Reading the interface between a nanobody and ribosomal protein uL29

The target is uL29, a protein of the large bacterial ribosomal subunit: MKARELQELRQGSSPQDLQEKVQDLKSELFNLRFQLATGQLENPMRIREVKKSIAQIKTILREKELRAFEQ

The starting design is a 124-residue nanobody: DVQLVESGGGLVQPGGSLRLSCAYSGSVSFFELGDWYRQAPGKERELVAGIFSPSRDSADSTNYADSVKGRFTISRDSAKNTVYLQMNSLKPEDTAVYYCNADLTRGGRDYDYWGQGTQVTVSS

Structure prediction before any mutation:
């Protein structure tokens, strides 16, 4: 996920919206893994991109959680 | 930490059946993804079946490699943190070490949790 998209998520998305996005990405990753195994996956780099996006969004969720406890 | 324990492998004749189990333990109260892989001698490890649910309240999604569709069924008992692979109509080409896997992402890194493997041998 690109830096601008991540900044928009940090500023404009609730923790609930971010969690839903993580769930959607995980569902996509599940299907992509089987597409790769059957030779149907057109863009093998998509698996790496989705894994990275999940990790990035989880980092944002953790940042928001930590700030909530500090206040 | 997550531990995966596989069981149910063995020697079976062609056309026979086996049921593999993968029990998850440790600091996991719910897992979203369970996969079975297999590796035959001299071949690359291949994804066989997967089961995914994004939450405890969500229905499970399943998927299979083409080579096992209609013969293998993956299922989950979430109360026991156990994933099953029911293998019917076994063929000699199903002979392999079978591994269960949970693929987790923590802190921007992918962590793969693997069992020790269980041997399945299909032979006359």
């Amino acid at each position: 996920m690109k830096a601008r998209e991540l900044q928009e998520l940090r500023q404009g998305s609730s923790p609930q919206d971010l969690q839903e996005k993580v769930q959607d990405l995980k569902s996509e990753l599940f299907n992509l893994r089987f597409q790769l195994a059957t030779g149907q996956l057109e863009n093998p780099m998509r698996i790496r991109e989705v894994k990275k996006s999940i990790a990035q969004i989880k980092t944002i969720l953790r940042e928001k959680e930590l700030r909530a406890f500090e206040q | 930490d997550v531990q995966l324990v596989e069981s149910g492998g063995g020697l079976v004749q062609p056309g026979g059946s086996l049921r593999l189990s993968c029990a998850y333990s440790g600091s996991v109260s719910f897992f979203e993804l369970g996969d079975w892989y297999r590796q035959a001698p001299g071949k690359e490890r291949e994804l066989v079946a997967g089961i995914f649910s994004p939450s405890r309240d969500s229905a499970d999604s399943t998927n299979y490699a083409d080579s096992v569709k209609g013969r293998f069924t993956i299922s989950r008992d979430s109360a026991k943190n156990t994933v099953y692979l029911q293998m019917n109509s076994l063929k000699p080409e199903d002979t392999a070490v079978y591994y269960c896997n949970a693929d987790l992402t923590r802190g921007g890194r992918d962590y793969d949790y693997w069992g020790q493997g269980t041997q399945v041998t299909v032979s006359s």

All structures and outcomes here come from computation, not from measured binding. Residues are numbered sequentially along each chain rather than by an antibody scheme.

The binder sits against a helical surface. Its L33 (CDR1), F52 (CDR2) and framework residues L47 and N63 gather around the target's F30 and F34. Binder E32 forms a salt bridge with target K26, binder D35 and Y37 engage target R33, and binder P54 rests on target Q23. Each candidate is made from the current lead, initially this design, and compared with it.

Candidate 1 combines P54N in CDR2, where proline rests on target Q23, with G108F at a CDR3 position lacking steady contact. Is predicted affinity better?

Result: No, about equal, so the lead stays. N54 only grazes Q23, while F108 lies against target E65. Binder E32 gains a hydrogen bond to Q23, and binder R56 reaches target E20 and D24, yet these additions bring no net benefit.

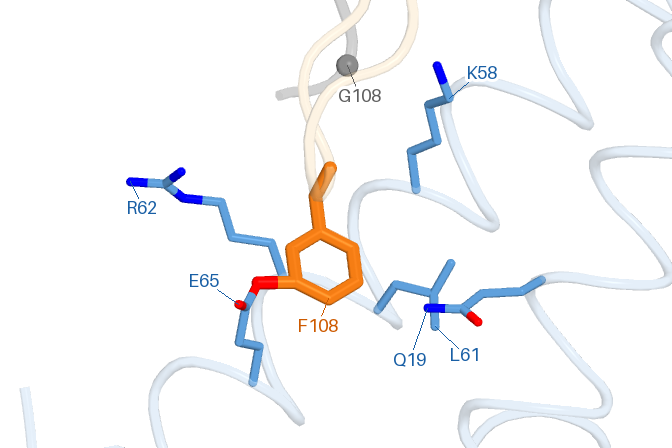
G108F near target K58, R62 and E65, with the old side chain gray, the new one orange and target residues blue. Each close-up shows one of several predicted models, with close polar atoms joined by dashes; the text goes by what most predictions agree on, which may be fewer bonds.

Candidate 2 makes G50L in CDR2, where glycine brushes target F30 and F34, and N101S in CDR3, which has no steady contact. Is this bad news for predicted binding?

Result: Yes, it's bad news. No reliable pose emerges. Leucine may crowd the target's aromatic rings, though N101S could also contribute.

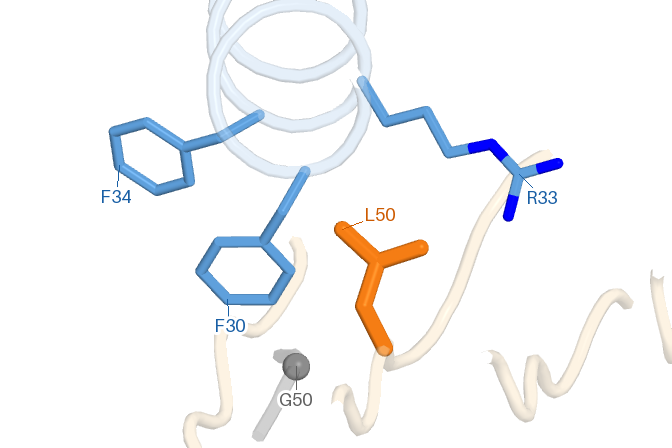
G50L beside target F30, R33 and F34.

Candidate 3 pairs L33M, at the leucine against target F30, with D103E, at a CDR3 aspartate without a steady partner. Is it a predicted upgrade?

Result: No, more of a sidegrade, and it is not kept. M33 touches both F30 and target R33, and E103 forms a salt bridge with target K51. Binder Y37 loses its hydrogen bond to R33, perhaps offsetting those gains.

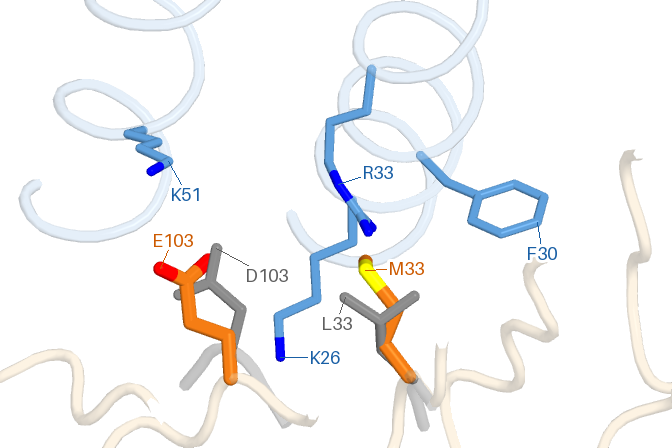
L33M and D103E with target K26, F30, R33 and K51.

Candidate 4 changes CDR3 through T105N and D110L. T105 skims target K58, and D110 has no lasting contact. Does this weaken modelled binding?

Result: Yes, it does, and the binder's placement becomes uncertain. The old contacts explain little, although leucine may be a poor match for the target's nearby lysines.

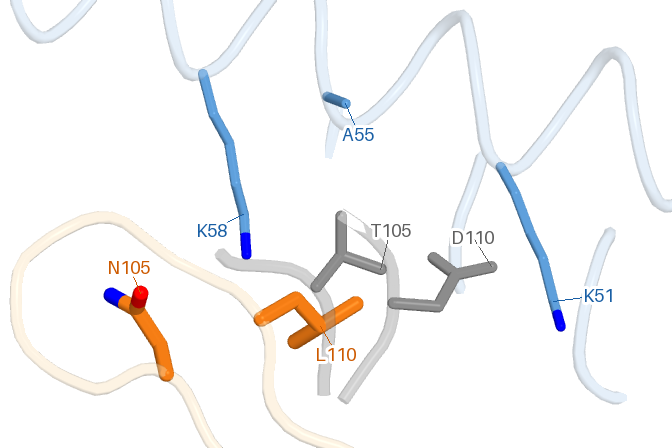
T105N and D110L near target K51, A55 and K58.

Candidate 5 introduces L33D and F52K. Both original residues press on target F30, and F52 also meets target K26 and S27. Is predicted binding gained or reduced?

Result: Reduced, with no dependable pose. Putting charges in place of two hydrophobic side chains probably strips F30 of its nonpolar cover.

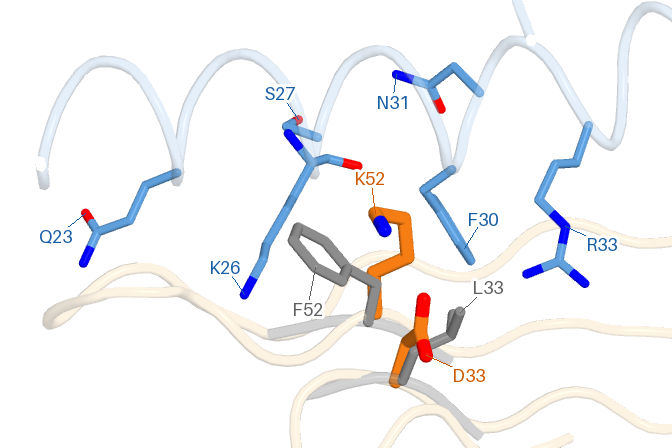
L33D and F52K around target K26, S27 and F30.

Candidate 6 carries G50N and I51P in CDR2. Both old residues lightly touch target F30, and G50 also brushes F34. Should it be expected to bind worse than the current lead?

Result: Yes, worse, and no clear pose is found. Asparagine adds bulk where space may be scarce, and proline could distort the backbone leading to F52.

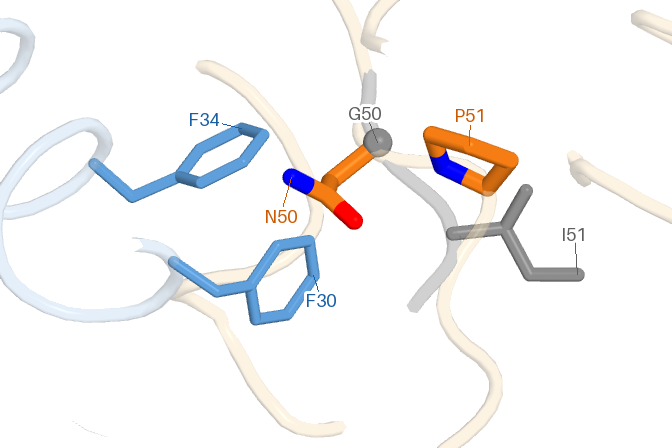
G50N and I51P beside target F30 and F34.

Candidate 7 combines F52E, at the ring against target K26, S27 and F30, with T105W, at the threonine skimming target K58. Does computed affinity improve?

Result: No, it is poorer, and the pose is unresolved. Glutamate could in principle pair with K26, but probably cannot replace the ring's packing. The bulky tryptophan may share the blame.

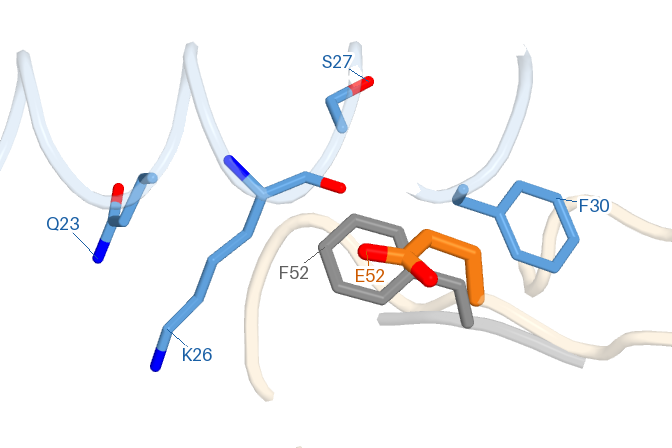
F52E near target Q23, K26, S27 and F30.

Candidate 8 brings together G50L, at the glycine near target F30 and F34, and D110L, at an aspartate with no steady contact. Is that bad news for modelled binding?

Result: Yes, bad news, with no convincing placement. Both replacements have appeared in other weaker candidates, but neither is tested alone.

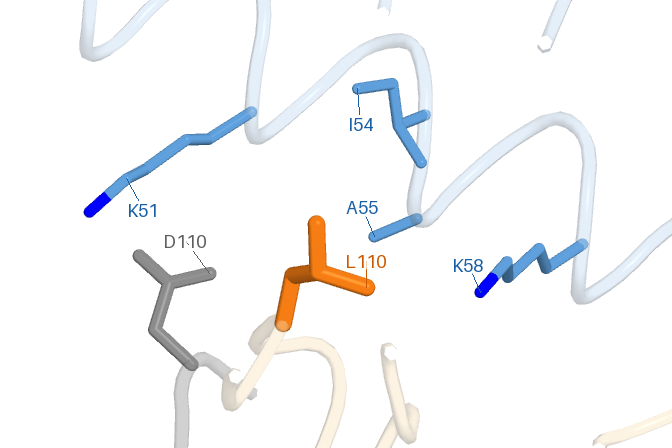
D110L near target K51, I54, A55 and K58.

Candidate 9 makes D35T, at the CDR1 aspartate paired with target R33, and G50T, at the glycine beside target F30 and F34. Is this an upgrade in the predictions?

Result: No, a downgrade, without a trustworthy pose. T35 gives up the charge while offering little packing surface, and branched T50 may be too large.

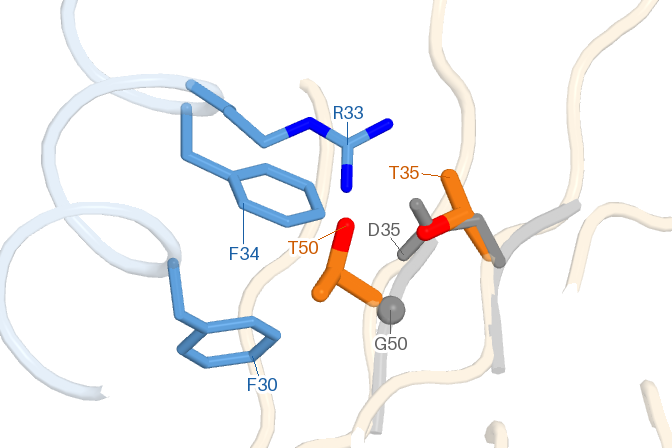
D35T and G50T facing target F30, R33 and F34.

Candidate 10 has F52K and P54A. The phenylalanine lies on target K26, S27 and F30, and the proline on Q23. Does predicted binding weaken?

Result: Yes, it does, and no pose is settled. Lysine removes the ring and brings positive charge near K26, a plausible penalty whatever alanine contributes.

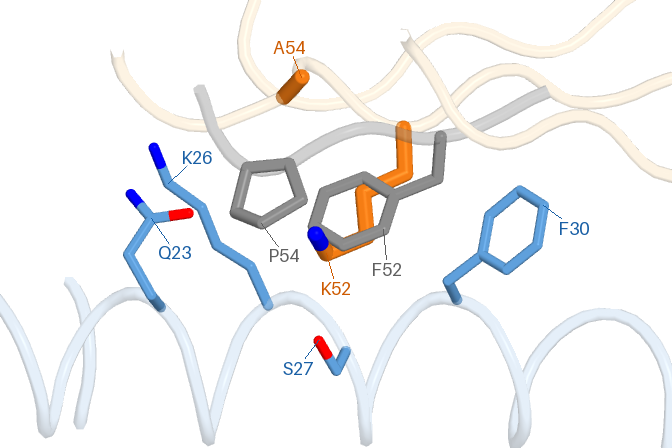
F52K and P54A near target Q23, K26, S27 and F30.

Candidate 11 tries T105E and D110N in CDR3, where T105 grazes target K58 and D110 has no regular partner. Is computed binding gained or reduced?

Result: Gained, and this becomes the current lead. Both new residues only brush K58, while binder N63 adds a hydrogen bond to target N31. Moving the negative charge may suit the target's lysines, but the contacts give no firm explanation.

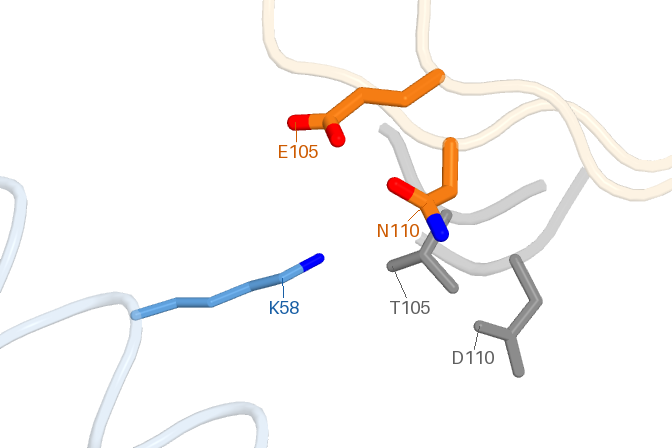
T105E and D110N near target K58.

Candidate 12 applies F52W, at the residue covering target K26, S27 and F30, and P54T, at the proline on target Q23. Should we expect worse binding than the current lead's?

Result: Yes, far worse, with no reliable pose. Tryptophan is still aromatic but may be too big here, and losing proline could also alter the loop.

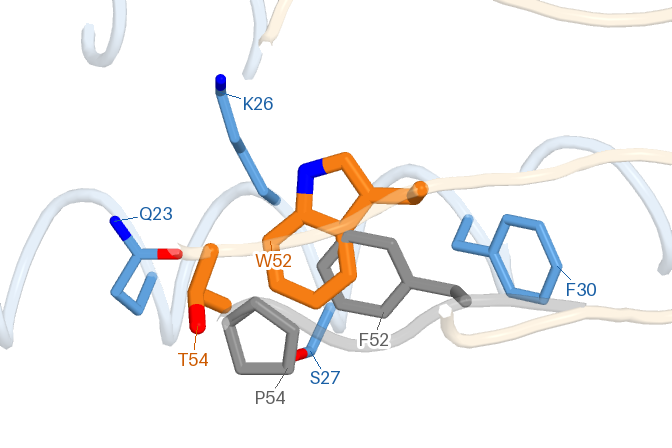
F52W and P54T beside target Q23, K26, S27 and F30.

Candidate 13 combines D35F, at the salt bridge to target R33, with P54D, at the contact with target Q23. Does it have better predicted affinity?

Result: Yes, better, and it takes over as lead. The pose shifts, F35 nestles against target F30, R33 and F34, and D54 hydrogen-bonds to Q23. Binder E32 also bonds to Q23, L33 reaches target L29, and R56 pairs with target E20, while N63 loses its bond to target N31. The new ring plausibly fills out the aromatic patch, though either replacement could drive the gain.

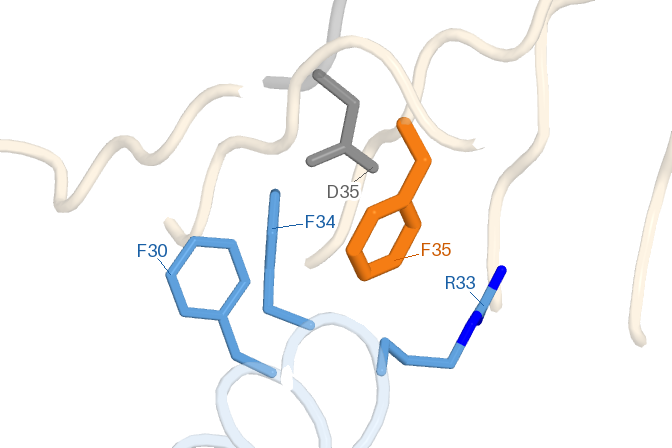
D35F against target F30, R33 and F34.

Candidate 14 makes F35L and F52D. F35 contacts target F30, R33 and F34, while F52 contacts K26, S27 and F30. Is this bad news for predicted binding?

Result: Yes, very bad news, and the pose is uncertain. Removing both rings around F30 probably hollows out the centre of the interface.

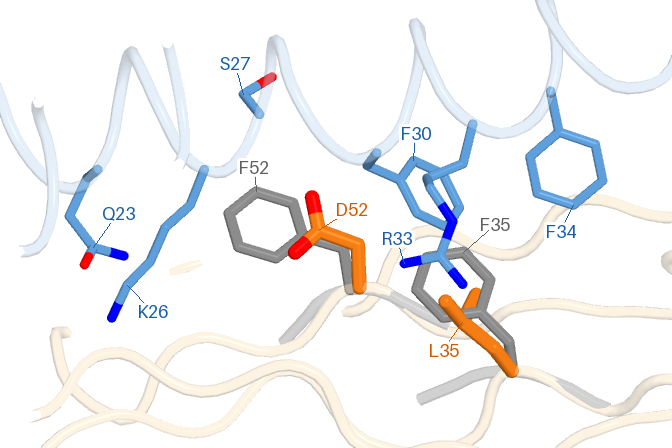
F35L and F52D around target K26, F30, R33 and F34.

Candidate 15 pairs F35D, at the ring on target F30, R33 and F34, with R56P in CDR2. R56 forms salt bridges with target E20 and D24 and leans on Q23. Is it a predicted upgrade?

Result: No, a large downgrade, with no dependable placement. Restoring the original aspartate sacrifices the ring's packing, and proline cannot form arginine's salt bridges, so both may matter.

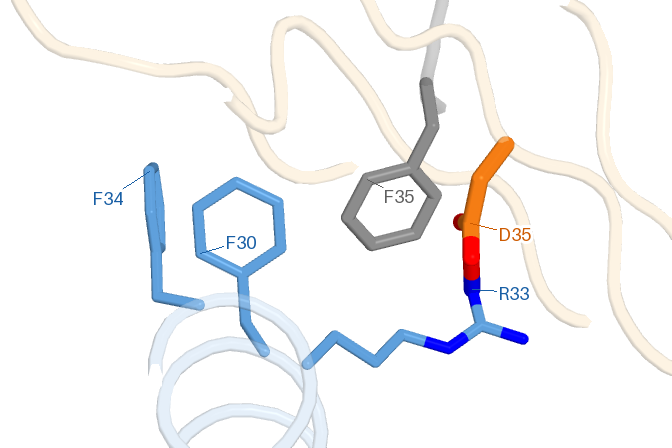
F35D beside target F30, R33 and F34.

Candidate 16 carries F52D, at the ring on target K26, S27 and F30, and D103E. In the current lead, D103 forms salt bridges with target R33 and K51. Does modelled binding weaken?

Result: Yes, greatly. E103 keeps both bridges, and D52 pairs with K26 while still touching F30. However, binder E32 and D54 lose their bonds to target Q23, and R56 loses target E20. F52D is the likelier cause, suggesting that a salt bridge is a poor trade for this ring.

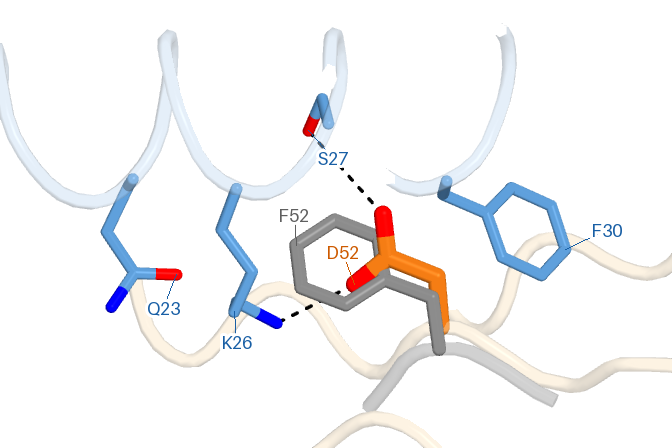
F52D with target Q23, K26, S27 and F30.

Candidate 17 introduces D54A and N110E. D54 hydrogen-bonds to target Q23, and N110 now lightly touches target K51, I54 and A55. Is predicted binding gained or reduced?

Result: Reduced. E110 lies against I54, A55 and target K58, forming a salt bridge with the last, but A54 merely rests on Q23. Binder E32 loses its bond to Q23, and R56 loses Q23 and target D24. Weakening this polar network may outweigh the new bridge.

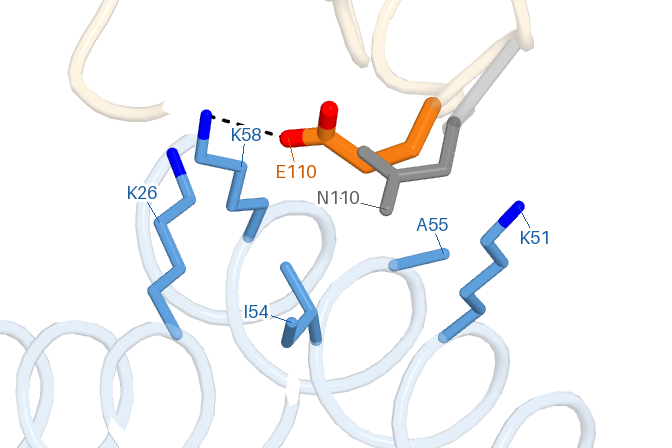
N110E near target K51, I54, A55 and K58.

Candidate 18 makes I51V, at a residue grazing target F30, and D54N, at the hydrogen bond to target Q23. Should it be expected to bind worse than the current lead?

Result: Yes, worse. V51 still grazes F30, but N54 hardly reaches Q23, and binder R56 stops packing there. Aspartate may hold this loop in place better than its neutral counterpart, though I51V cannot be excluded.

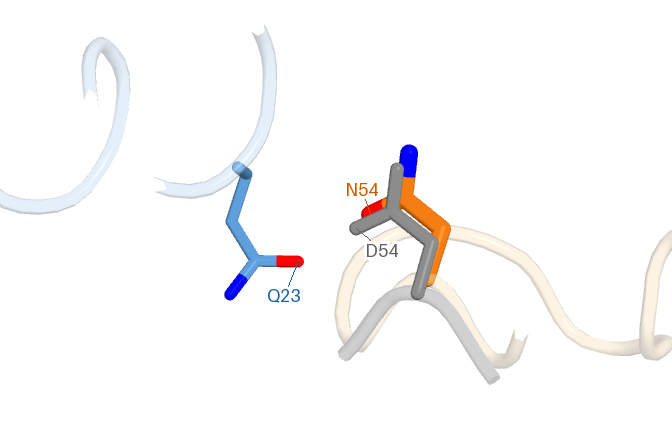
D54N beside target Q23.

Candidate 19 changes CDR1 through S29D and F31I, neither position having steady target contact. Does predicted affinity improve?

Result: Yes, affinity is predicted to be better, and this becomes the lead. Neither new residue makes steady contact, so the contacts do not explain the gain. An effect on loop shape or overall charge is possible.

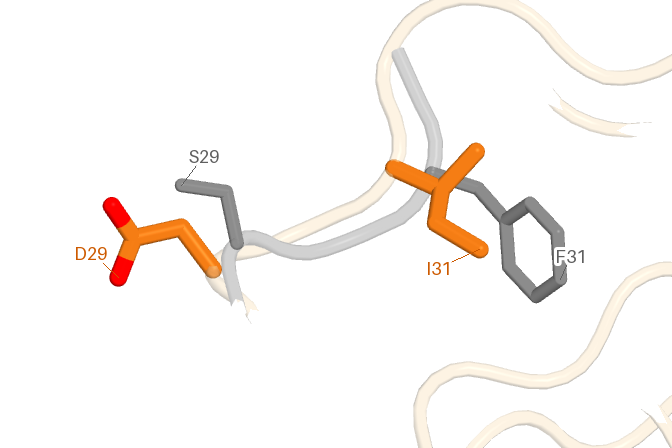
S29D and F31I, with no target residue close enough to be drawn.

The best design overall is candidate 19, carrying S29D, F31I, D35F, P54D, T105E and D110N: DVQLVESGGGLVQPGGSLRLSCAYSGSVDFIELGFWYRQAPGKERELVAGIFSDSRDSADSTNYADSVKGRFTISRDSAKNTVYLQMNSLKPEDTAVYYCNADLERGGRNYDYWGQGTQVTVSS

It is predicted to bind far better than the start, with moderate confidence in the modelled interface.

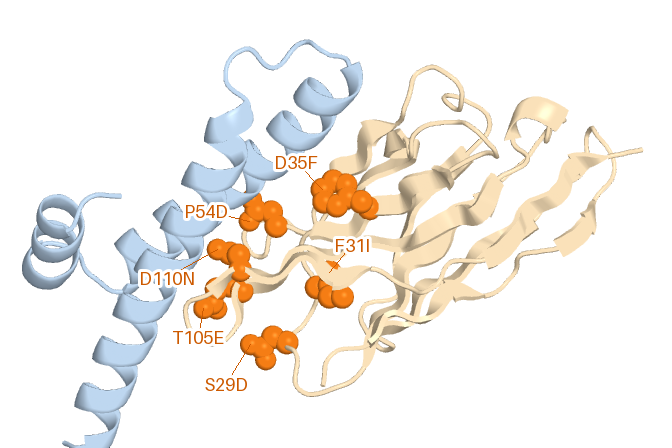
The final complex, with the target pale blue, the binder pale orange and side chains that differ from the start as orange spheres.

The predictions favor a hydrophobic centre over target F30 and F34, built from binder L33 and phenylalanines at 35 and 52, with support from framework L47 and N63. Around it they favor matched polar partners. Binder E32, D54 and S55 hydrogen-bond to target Q23, E32 pairs with target K26, and R56 pairs with target E20 and D24. Target R33 is met by binder Y37, N101 and D103, target K51 by D103 and N110, and target K58 by E105.

Because replacements come in pairs, individual preferences remain inferences. Still, the predictions argue against enlarging binder G50, exchanging F52 for a charged residue or tryptophan, putting leucine at 110, or giving up F35, D54 or R56 once they engage the target. They also suggest that an extra salt bridge is not worth disturbing the aromatic centre or the network around target Q23.